Client: The target is an aminotransferase class I/classII domain-containing protein.

Target sequence: MEHPEITERTVEKYKRRLSILVETLNSLGFNAKMPGGSFFLFVGIPKGIKGGRRFANGEEFSQFLITEMLISTVPWDDVGHYVRFSATFAAKGEEEEARIMQEIKARLSSVEFEF

Starting binder: MLEELKRKKRKMKELEKKYTDKNGKPGFINLGFGPDESIESLDEENLSESEKRRARQILKNINIIEKILQ

A model of the two together, with the target as the first chain:
């Protein structure tokens, strides 16, 4: 048996996180779109880093994010080349959530992606 | 491969705790699978080929993360 208001708070939390992710990614050129009924955000990968490493597929981009930025995503190469971002990450309260979101922005902004 | 993926996901929770920045700044950020997520298909025979491929890619990525966080 589930509490509706607990479920609603969880949904609002995830929607807030998704909105921030979409804004951050779009400021960097990813052309992300707010998902309608999912807590996962799918975006096409960049071609590479300007003047640097190239990415052939979502697997390579996801591995770059791990090794160079300590950010885990899910590669999605079934049709096209994408990665999936999850809004369901752990955070103790809104302060920790905001710190995590700021850190994500800082790390992704540390390079110039080429699309 | 599902049992290995489940085991690796549980281990990732422990590694994330170890890598938490003492100054409140997050070290490793997991946007690939959350603590509330689980592998919902418990039957490997019912996975599509694309689902199997993705599971293998996730396992490969978890192994890379483990190497970094050791």
């Amino acid at each position: 048996m589930e509490h509706p208001e607990i479920t609603e708070r969880t949904v609002e939390k995830y929607k807030r996180r998704l909105s921030i992710l979409v804004e951050t990614l779009n400021s960097l050129g990813f052309n992300a779109k707010m998902p309608g009924g999912s807590f996962f955000l799918f975006v096409g990968i960049p071609k590479g880093i300007k003047g640097g490493r190239r990415f052939a597929n979502g697997e390579e981009f996801s591995q770059f994010l791990i090794t160079e930025m300590l950010i885990s995503t899910v590669p999605w190469d079934d049709v096209g080349h994408y990665v999936r971002f999850s809004a369901t990450f752990a955070a103790k309260g809104e302060e920790e959530e905001a710190r995590i979101m700021q850190e994500i922005k800082a790390r992704l902004s540390s390079v110039e992606f080429e699309f | 491969m599902l049992e290995e993926l489940k085991r690796k996901k549980r281990k990732m929770k422990e590694l994330e705790k170890k890598y938490t920045d003492k100054n409140g700044k997050p070290g490793f950020i997991n946007l690939g699978f959350g603590p509330d997520e689980s592998i919902e298909s418990l039957d490997e025979e019912n996975l599509s080929e694309s689902e199997k491929r993705r599971a293998r890619q996730i396992l490969k990525n978890i192994n890379i993360i483990e190497k970094i966080l050791q």

Consultant: Every structure and binding effect here, however plausible, is computed rather than measured.

Client: Is D36Y/Q57E predicted to be deleterious? Binder D36 grazes target Y14, and binder Q57 rests against target E59 and P75.

Consultant: Yes, strongly deleterious in the prediction. Y36 meets target T88, while E57 keeps P75 but leaves E59. Repulsion between the two glutamates may contribute, though neither substitution is tested alone.

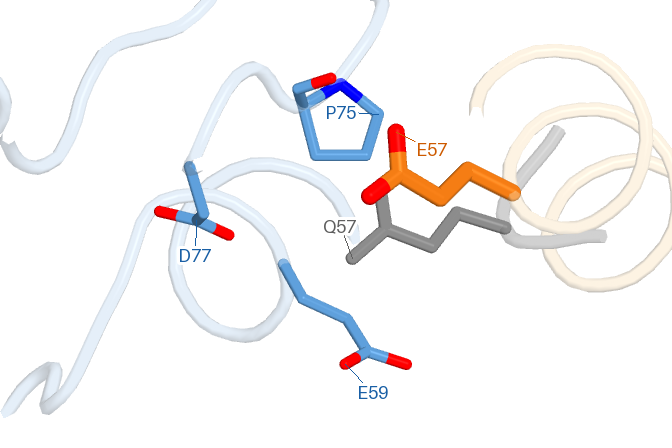
Q57E near target E59, P75 and D77, with the old side chain gray, the new one orange and target residues blue. In every panel, a dashed line is a polar contact in that particular model; some don't hold up in repeat predictions, and the text doesn't count them.

Client: Does N30L/E37G/I68E give better predicted affinity than the running best, still the starting design? Binder N30 skims target S72 and F89, E37 contacts target F40 and forms a salt bridge with R84, and I68 lies against target I66 and T67.

Consultant: No, far poorer predicted affinity. The variant has no reliable binding arrangement, so its contacts are unknown. Removing a salt bridge and putting a charge beside a hydrophobic residue are both plausible costs.

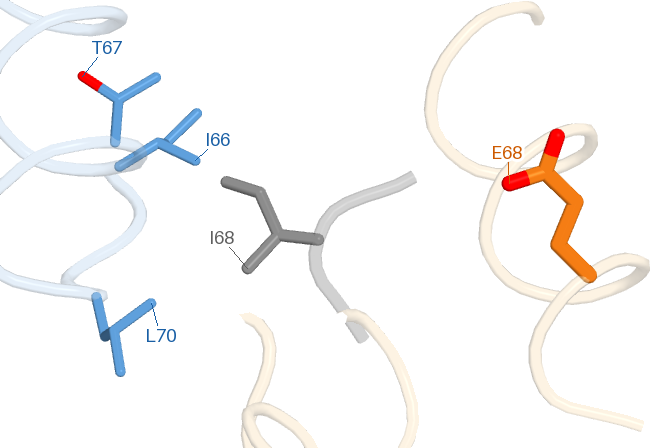
I68E near target I66, T67 and L70, with the variant overlaid on the earlier design's pose.

Client: Is the binder improved by F33Y/I64M? Its F33 brushes target S72, and its I64 contacts target Q63.

Consultant: It appears not; predicted binding is about the same. Y33 only grazes target S72 and V74, and M64 still meets Q63. These conservative substitutions seem to add little, and neither is kept.

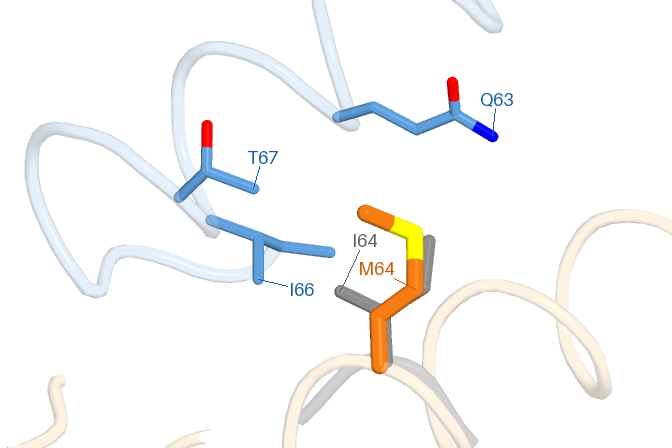
I64M beside target Q63, I66 and T67.

Client: Is F28L/P35D predicted to be deleterious? Binder F28 sits against target L70 and S72, and binder P35 against target A90.

Consultant: No, it is predicted to be neutral, and the running best stands. L28 loosens both contacts, and D35 just reaches target T88. Binder L69 now meets target L70, which may make up for the smaller side chain at 28.

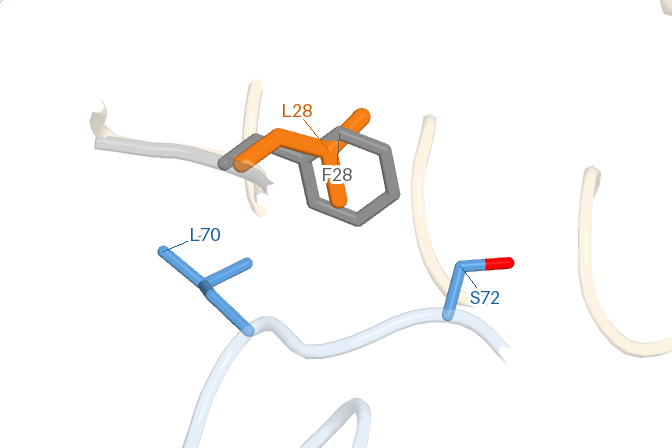
F28L beside target L70 and S72.

Client: Does G27I/I29F/N61K give better predicted affinity than the running best? Binder G27's backbone hydrogen-bonds to target R107. I29 pairs its backbone with target L70 and S72 and contacts I71, E103, I104 and R107. N61 hydrogen-bonds to target S62 and Q63 and touches I66.

Consultant: No, much poorer predicted affinity. The backbone bonds at 27 and 29 survive and I27 adds target L70, but F29 trades I71 for I100. K61 swaps the Q63 bond for one to the T73 backbone, and binder P26 leaves target I100 and E103. The added bulk may displace the loop, though the blame cannot be divided.

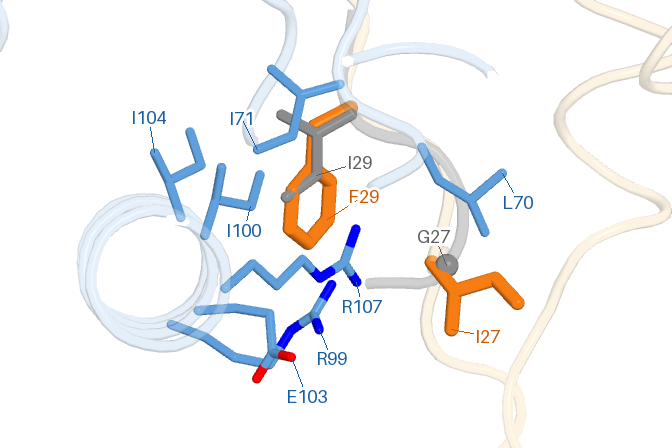
I29F and G27I among target L70, I71, I100, E103, I104 and R107.

Client: Is the binder improved by P26K/S50K/K60P? Its P26 lies on target I100 and E103, with a backbone hydrogen bond to R107. On its second helix, S50 skims target D78 and K60 forms a salt bridge with target E59.

Consultant: It appears not; predicted binding worsens sharply. K26 merely grazes target L70, K50 grazes W76, and P60 holds no lasting contact. Binder R54 also loses target D78 and lies near the like-charged R84. Proline probably disturbs the helix, while the loop loses a hold of its own.

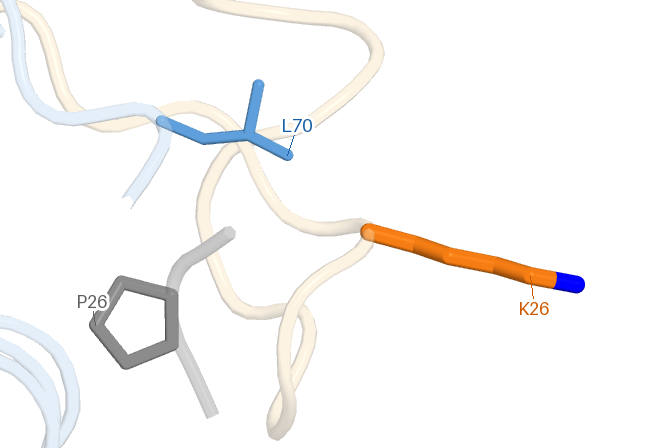
P26K near target L70, with the old binder overlaid on the new pose.

Client: Is P35D/R54M predicted to be deleterious? Binder P35 contacts target A90, while R54 lies across target V74 and W76 and forms a salt bridge with D78.

Consultant: Yes, severely so in the prediction. D35 pairs its backbone with target T88, but M54 only brushes V74, W76 and R84, and binder N61 loses its bonds to target S62 and Q63. P35D was tolerated earlier, so R54M is the likelier cause: methionine cannot replace arginine's charge.

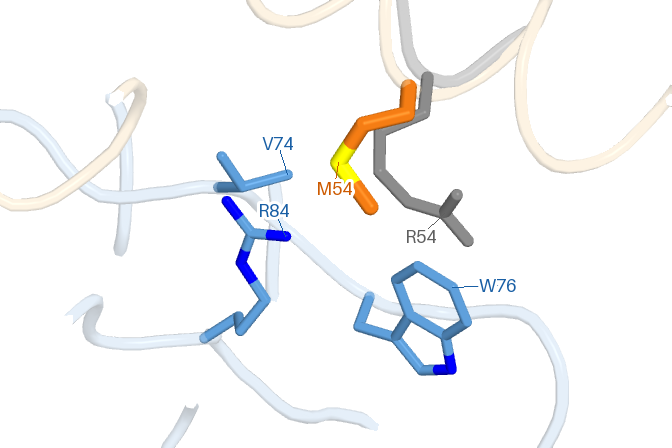
R54M near target V74, W76 and R84, with the old binder overlaid on the new pose.

Client: Does R54Y/I58V give better predicted affinity than the running best? Binder R54 contacts target V74, W76 and D78, and I58 also rests on V74.

Consultant: No, far poorer predicted affinity. Y54 lies against target V74 and R84 without the salt bridge, and the shorter V58 scarcely reaches V74. Binder N61 again loses target S62 and Q63, suggesting that these positions help seat the helix.

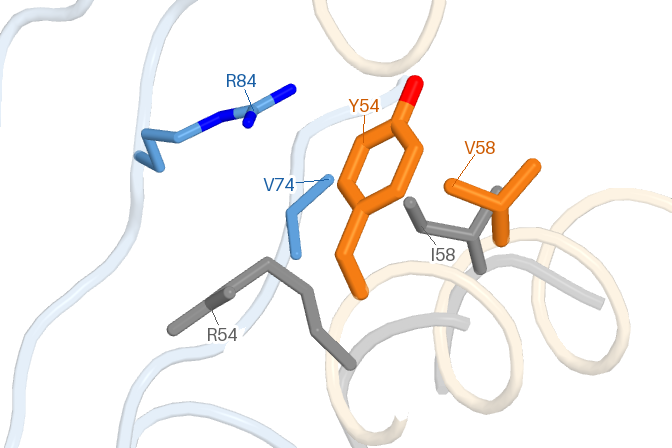
R54Y and I58V near target V74 and R84, with the old binder overlaid on the new pose.

Client: Is the binder improved by G32E/I64T/I65M? Its G32 makes backbone hydrogen bonds to target S72 and R84, I64 touches target Q63, and I65 touches target I66.

Consultant: It appears not; predicted binding worsens greatly. E32 crowds against target S72, T73 and V74, and binder R54 loses its V74 contact. T64 hydrogen-bonds to Q63 and reaches I66, while M65 nearly leaves I66. Glycine may be leaving room that the helix needs, but its role is not isolated.

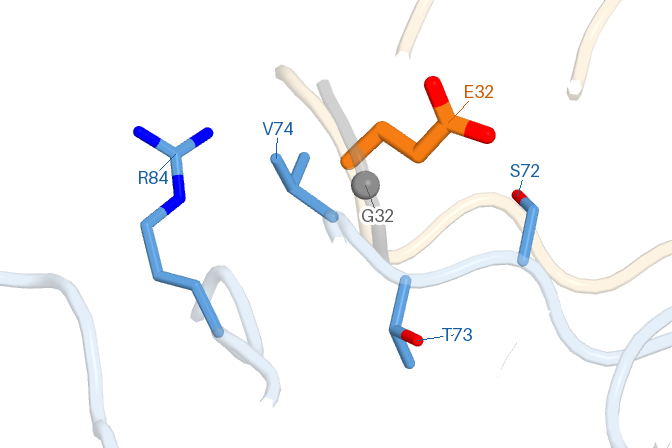
G32E beside target S72, T73, V74 and R84.

Client: Is A55F/I64L predicted to be deleterious? Binder A55 has no lasting target contact, and I64 touches target Q63.

Consultant: No; it is predicted to be advantageous, and becomes the running best. L64 spreads across target Q63, I66 and T67, while F55 stays clear of the target. Binder D36 gains a hydrogen bond to target T88 and binder R53 one to the target D77 backbone, though a few others are lost. Leucine's shape may fit this patch better than isoleucine's or methionine's, but an indirect effect of F55 remains possible.

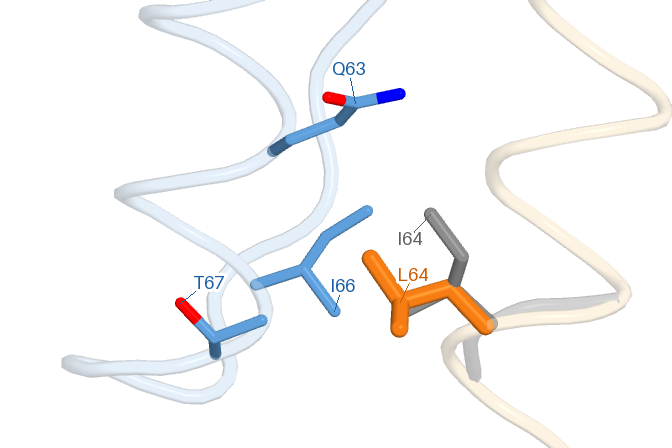
I64L beside target Q63, I66 and T67.

Client: Does Y19H/D36I/S38E give better predicted affinity than the new running best? Binder D36 hydrogen-bonds to target T88; Y19 and S38 have no consistent partners.

Consultant: No, poorer predicted affinity. H19 and I36 make no stable contact. E38 forms a salt bridge with target R84, but binder E37 loses its own. The variant seems to relocate a salt bridge while giving up the T88 bond.

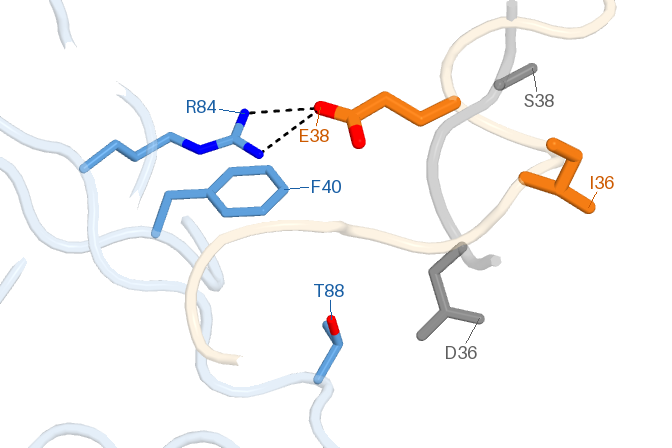
S38E and D36I near target F40, R84 and T88.

Client: Is the binder improved by K9M/G34S? Neither its K9, on the first helix, nor its G34, in the loop, consistently touches the target.

Consultant: It appears not; predicted binding worsens. The new residues stay out of contact too, yet binder D36 and R53 lose their hydrogen bonds to the target. The contacts do not explain why; the loop may need glycine's flexibility.

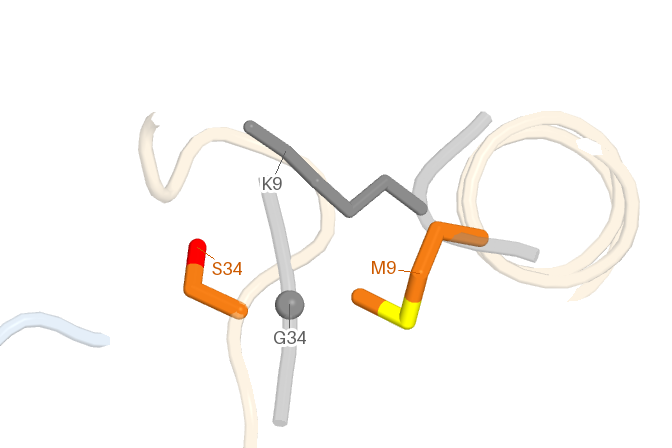
K9M and G34S, with no target residue close enough to be drawn.

Client: Is K25F/P35D/K60R predicted to be deleterious? In the running best, binder K25 and P35 lack stable contacts, and K60 forms a salt bridge with target E59.

Consultant: No; it is predicted to be advantageous, and these substitutions join A55F/I64L in the running best. F25 settles against target E96, R99 and I100, R60 keeps the salt bridge, and D35 has no steady partner. Binder Y19 gains target L70, while binder D36 and Q57 gain hydrogen bonds to target S86 and E59. The ring plausibly covers I100 and the nonpolar stems of its charged neighbors, though its contribution is not isolated.

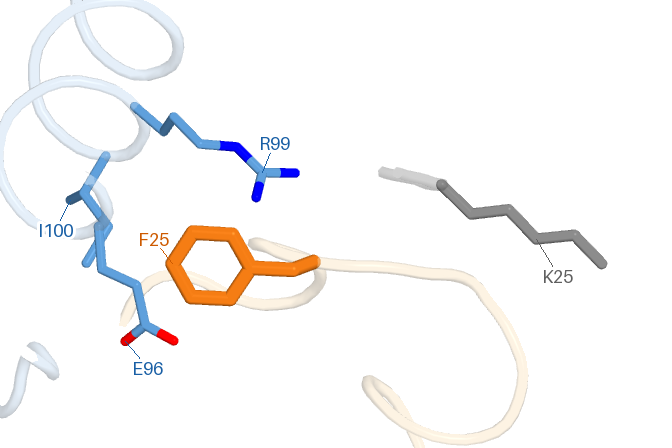
K25F near target E96, R99 and I100, with the old binder overlaid on the new pose.

Client: Does Q57E/L64F/I68V give better predicted affinity than that running best? Binder Q57 hydrogen-bonds to target E59 and D77 and touches P75. L64 covers target Q63, I66 and T67, and I68 meets I66.

Consultant: No, much poorer predicted affinity. E57 keeps P75 but sits near the like-charged E59, F64 loses Q63, and V68 falls out of contact. The salt bridge from binder R54 to target D78 also goes. Both variants containing Q57E fare badly, suggesting this acidic patch prefers a neutral hydrogen-bond donor.

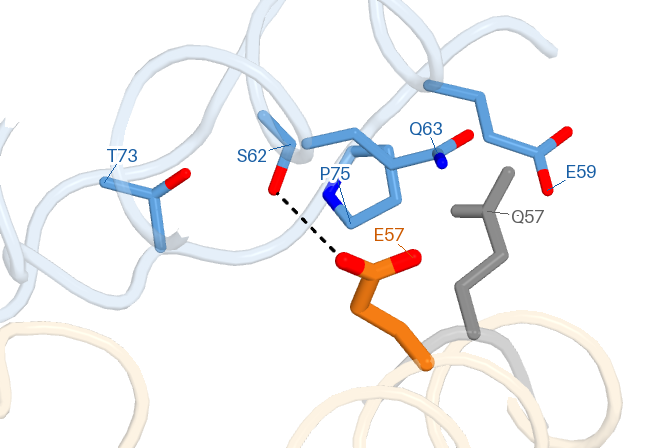
Q57E near target E59, S62, Q63 and P75, with the old binder overlaid on the new pose.

Client: Is the binder improved by F25N/N61V? Its F25 lies on target E96, R99 and I100, and its N61 hydrogen-bonds to target S62 and Q63 and touches I66.

Consultant: It appears not; predicted binding worsens markedly. N25 offers only a hydrogen bond to R99, and V61 retains only I66. Each position probably gets unsuitable chemistry: a polar group where a ring was packing, and a nonpolar one facing hydrogen-bond partners.

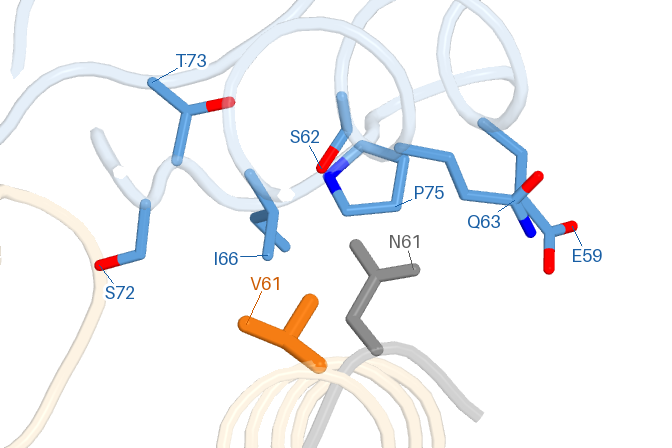
N61V near target S62, Q63 and I66.

Client: Is F33Y/D36Y/R54P predicted to be deleterious? Binder F33 skims target S72 and V74, D36 hydrogen-bonds to target S86 and T88, and R54 contacts target V74, W76 and D78.

Consultant: Yes, deleterious in the prediction. Y33 changes little, Y36 turns to hydrogen-bond with target R84, and P54 just brushes D78. F33Y was tolerated earlier, so the lost contacts at 36 and 54 are the likelier causes.

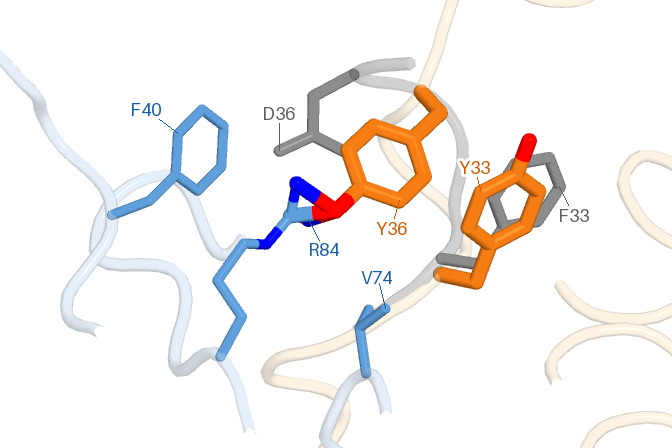
D36Y and F33Y near target F40, V74 and R84, with the old binder overlaid on the new pose.

Client: Which design is best overall?

Consultant: The one carrying K25F/P35D/A55F/K60R/I64L. It is predicted to bind far better than the starting design, with a confidently modelled interface.

Final binder: MLEELKRKKRKMKELEKKYTDKNGFPGFINLGFGDDESIESLDEENLSESEKRRFRQILRNINLIEKILQ

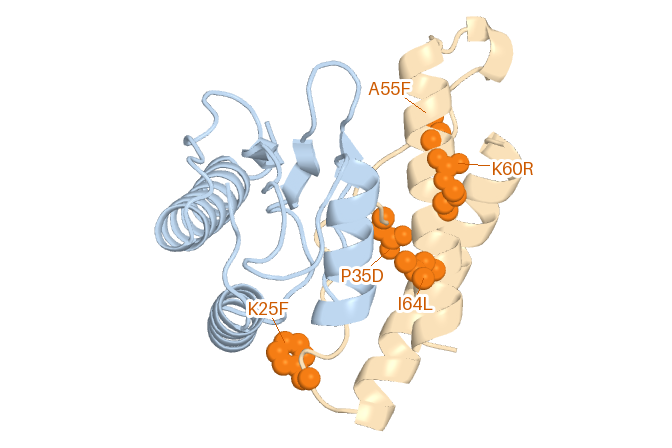
The final complex, with the target pale blue, the binder pale orange and side chains that differ from the start as orange spheres.

Client: What does this target want from a binder?

Consultant: The predictions favor a loop whose backbone at 29, 31 and 32 pairs with target L70, S72 and S86, with aliphatic I29 and L31 against target I104 and nearby residues. They favor a ring at binder 25 and proline at 26 along the target's E96 to E103 stretch, glycines at 27, 32 and 34, and acids at 36 and 37 for target S86, T88 and R84.

On the binder's second helix, they favor arginine at 54 for target V74, W76 and D78, with I58 also on V74. Glutamine at 57 and a positive charge at 60 suit target E59, asparagine at 61 suits target S62 and Q63, and binder L64, I65 and I68 cover target I66.

They disfavor an acid facing target E59, proline in that helix, extra bulk at binder 27, 29 or 32, and shorter side chains at 58 or 68. Since substitutions always come in groups, each single-position preference remains an inference.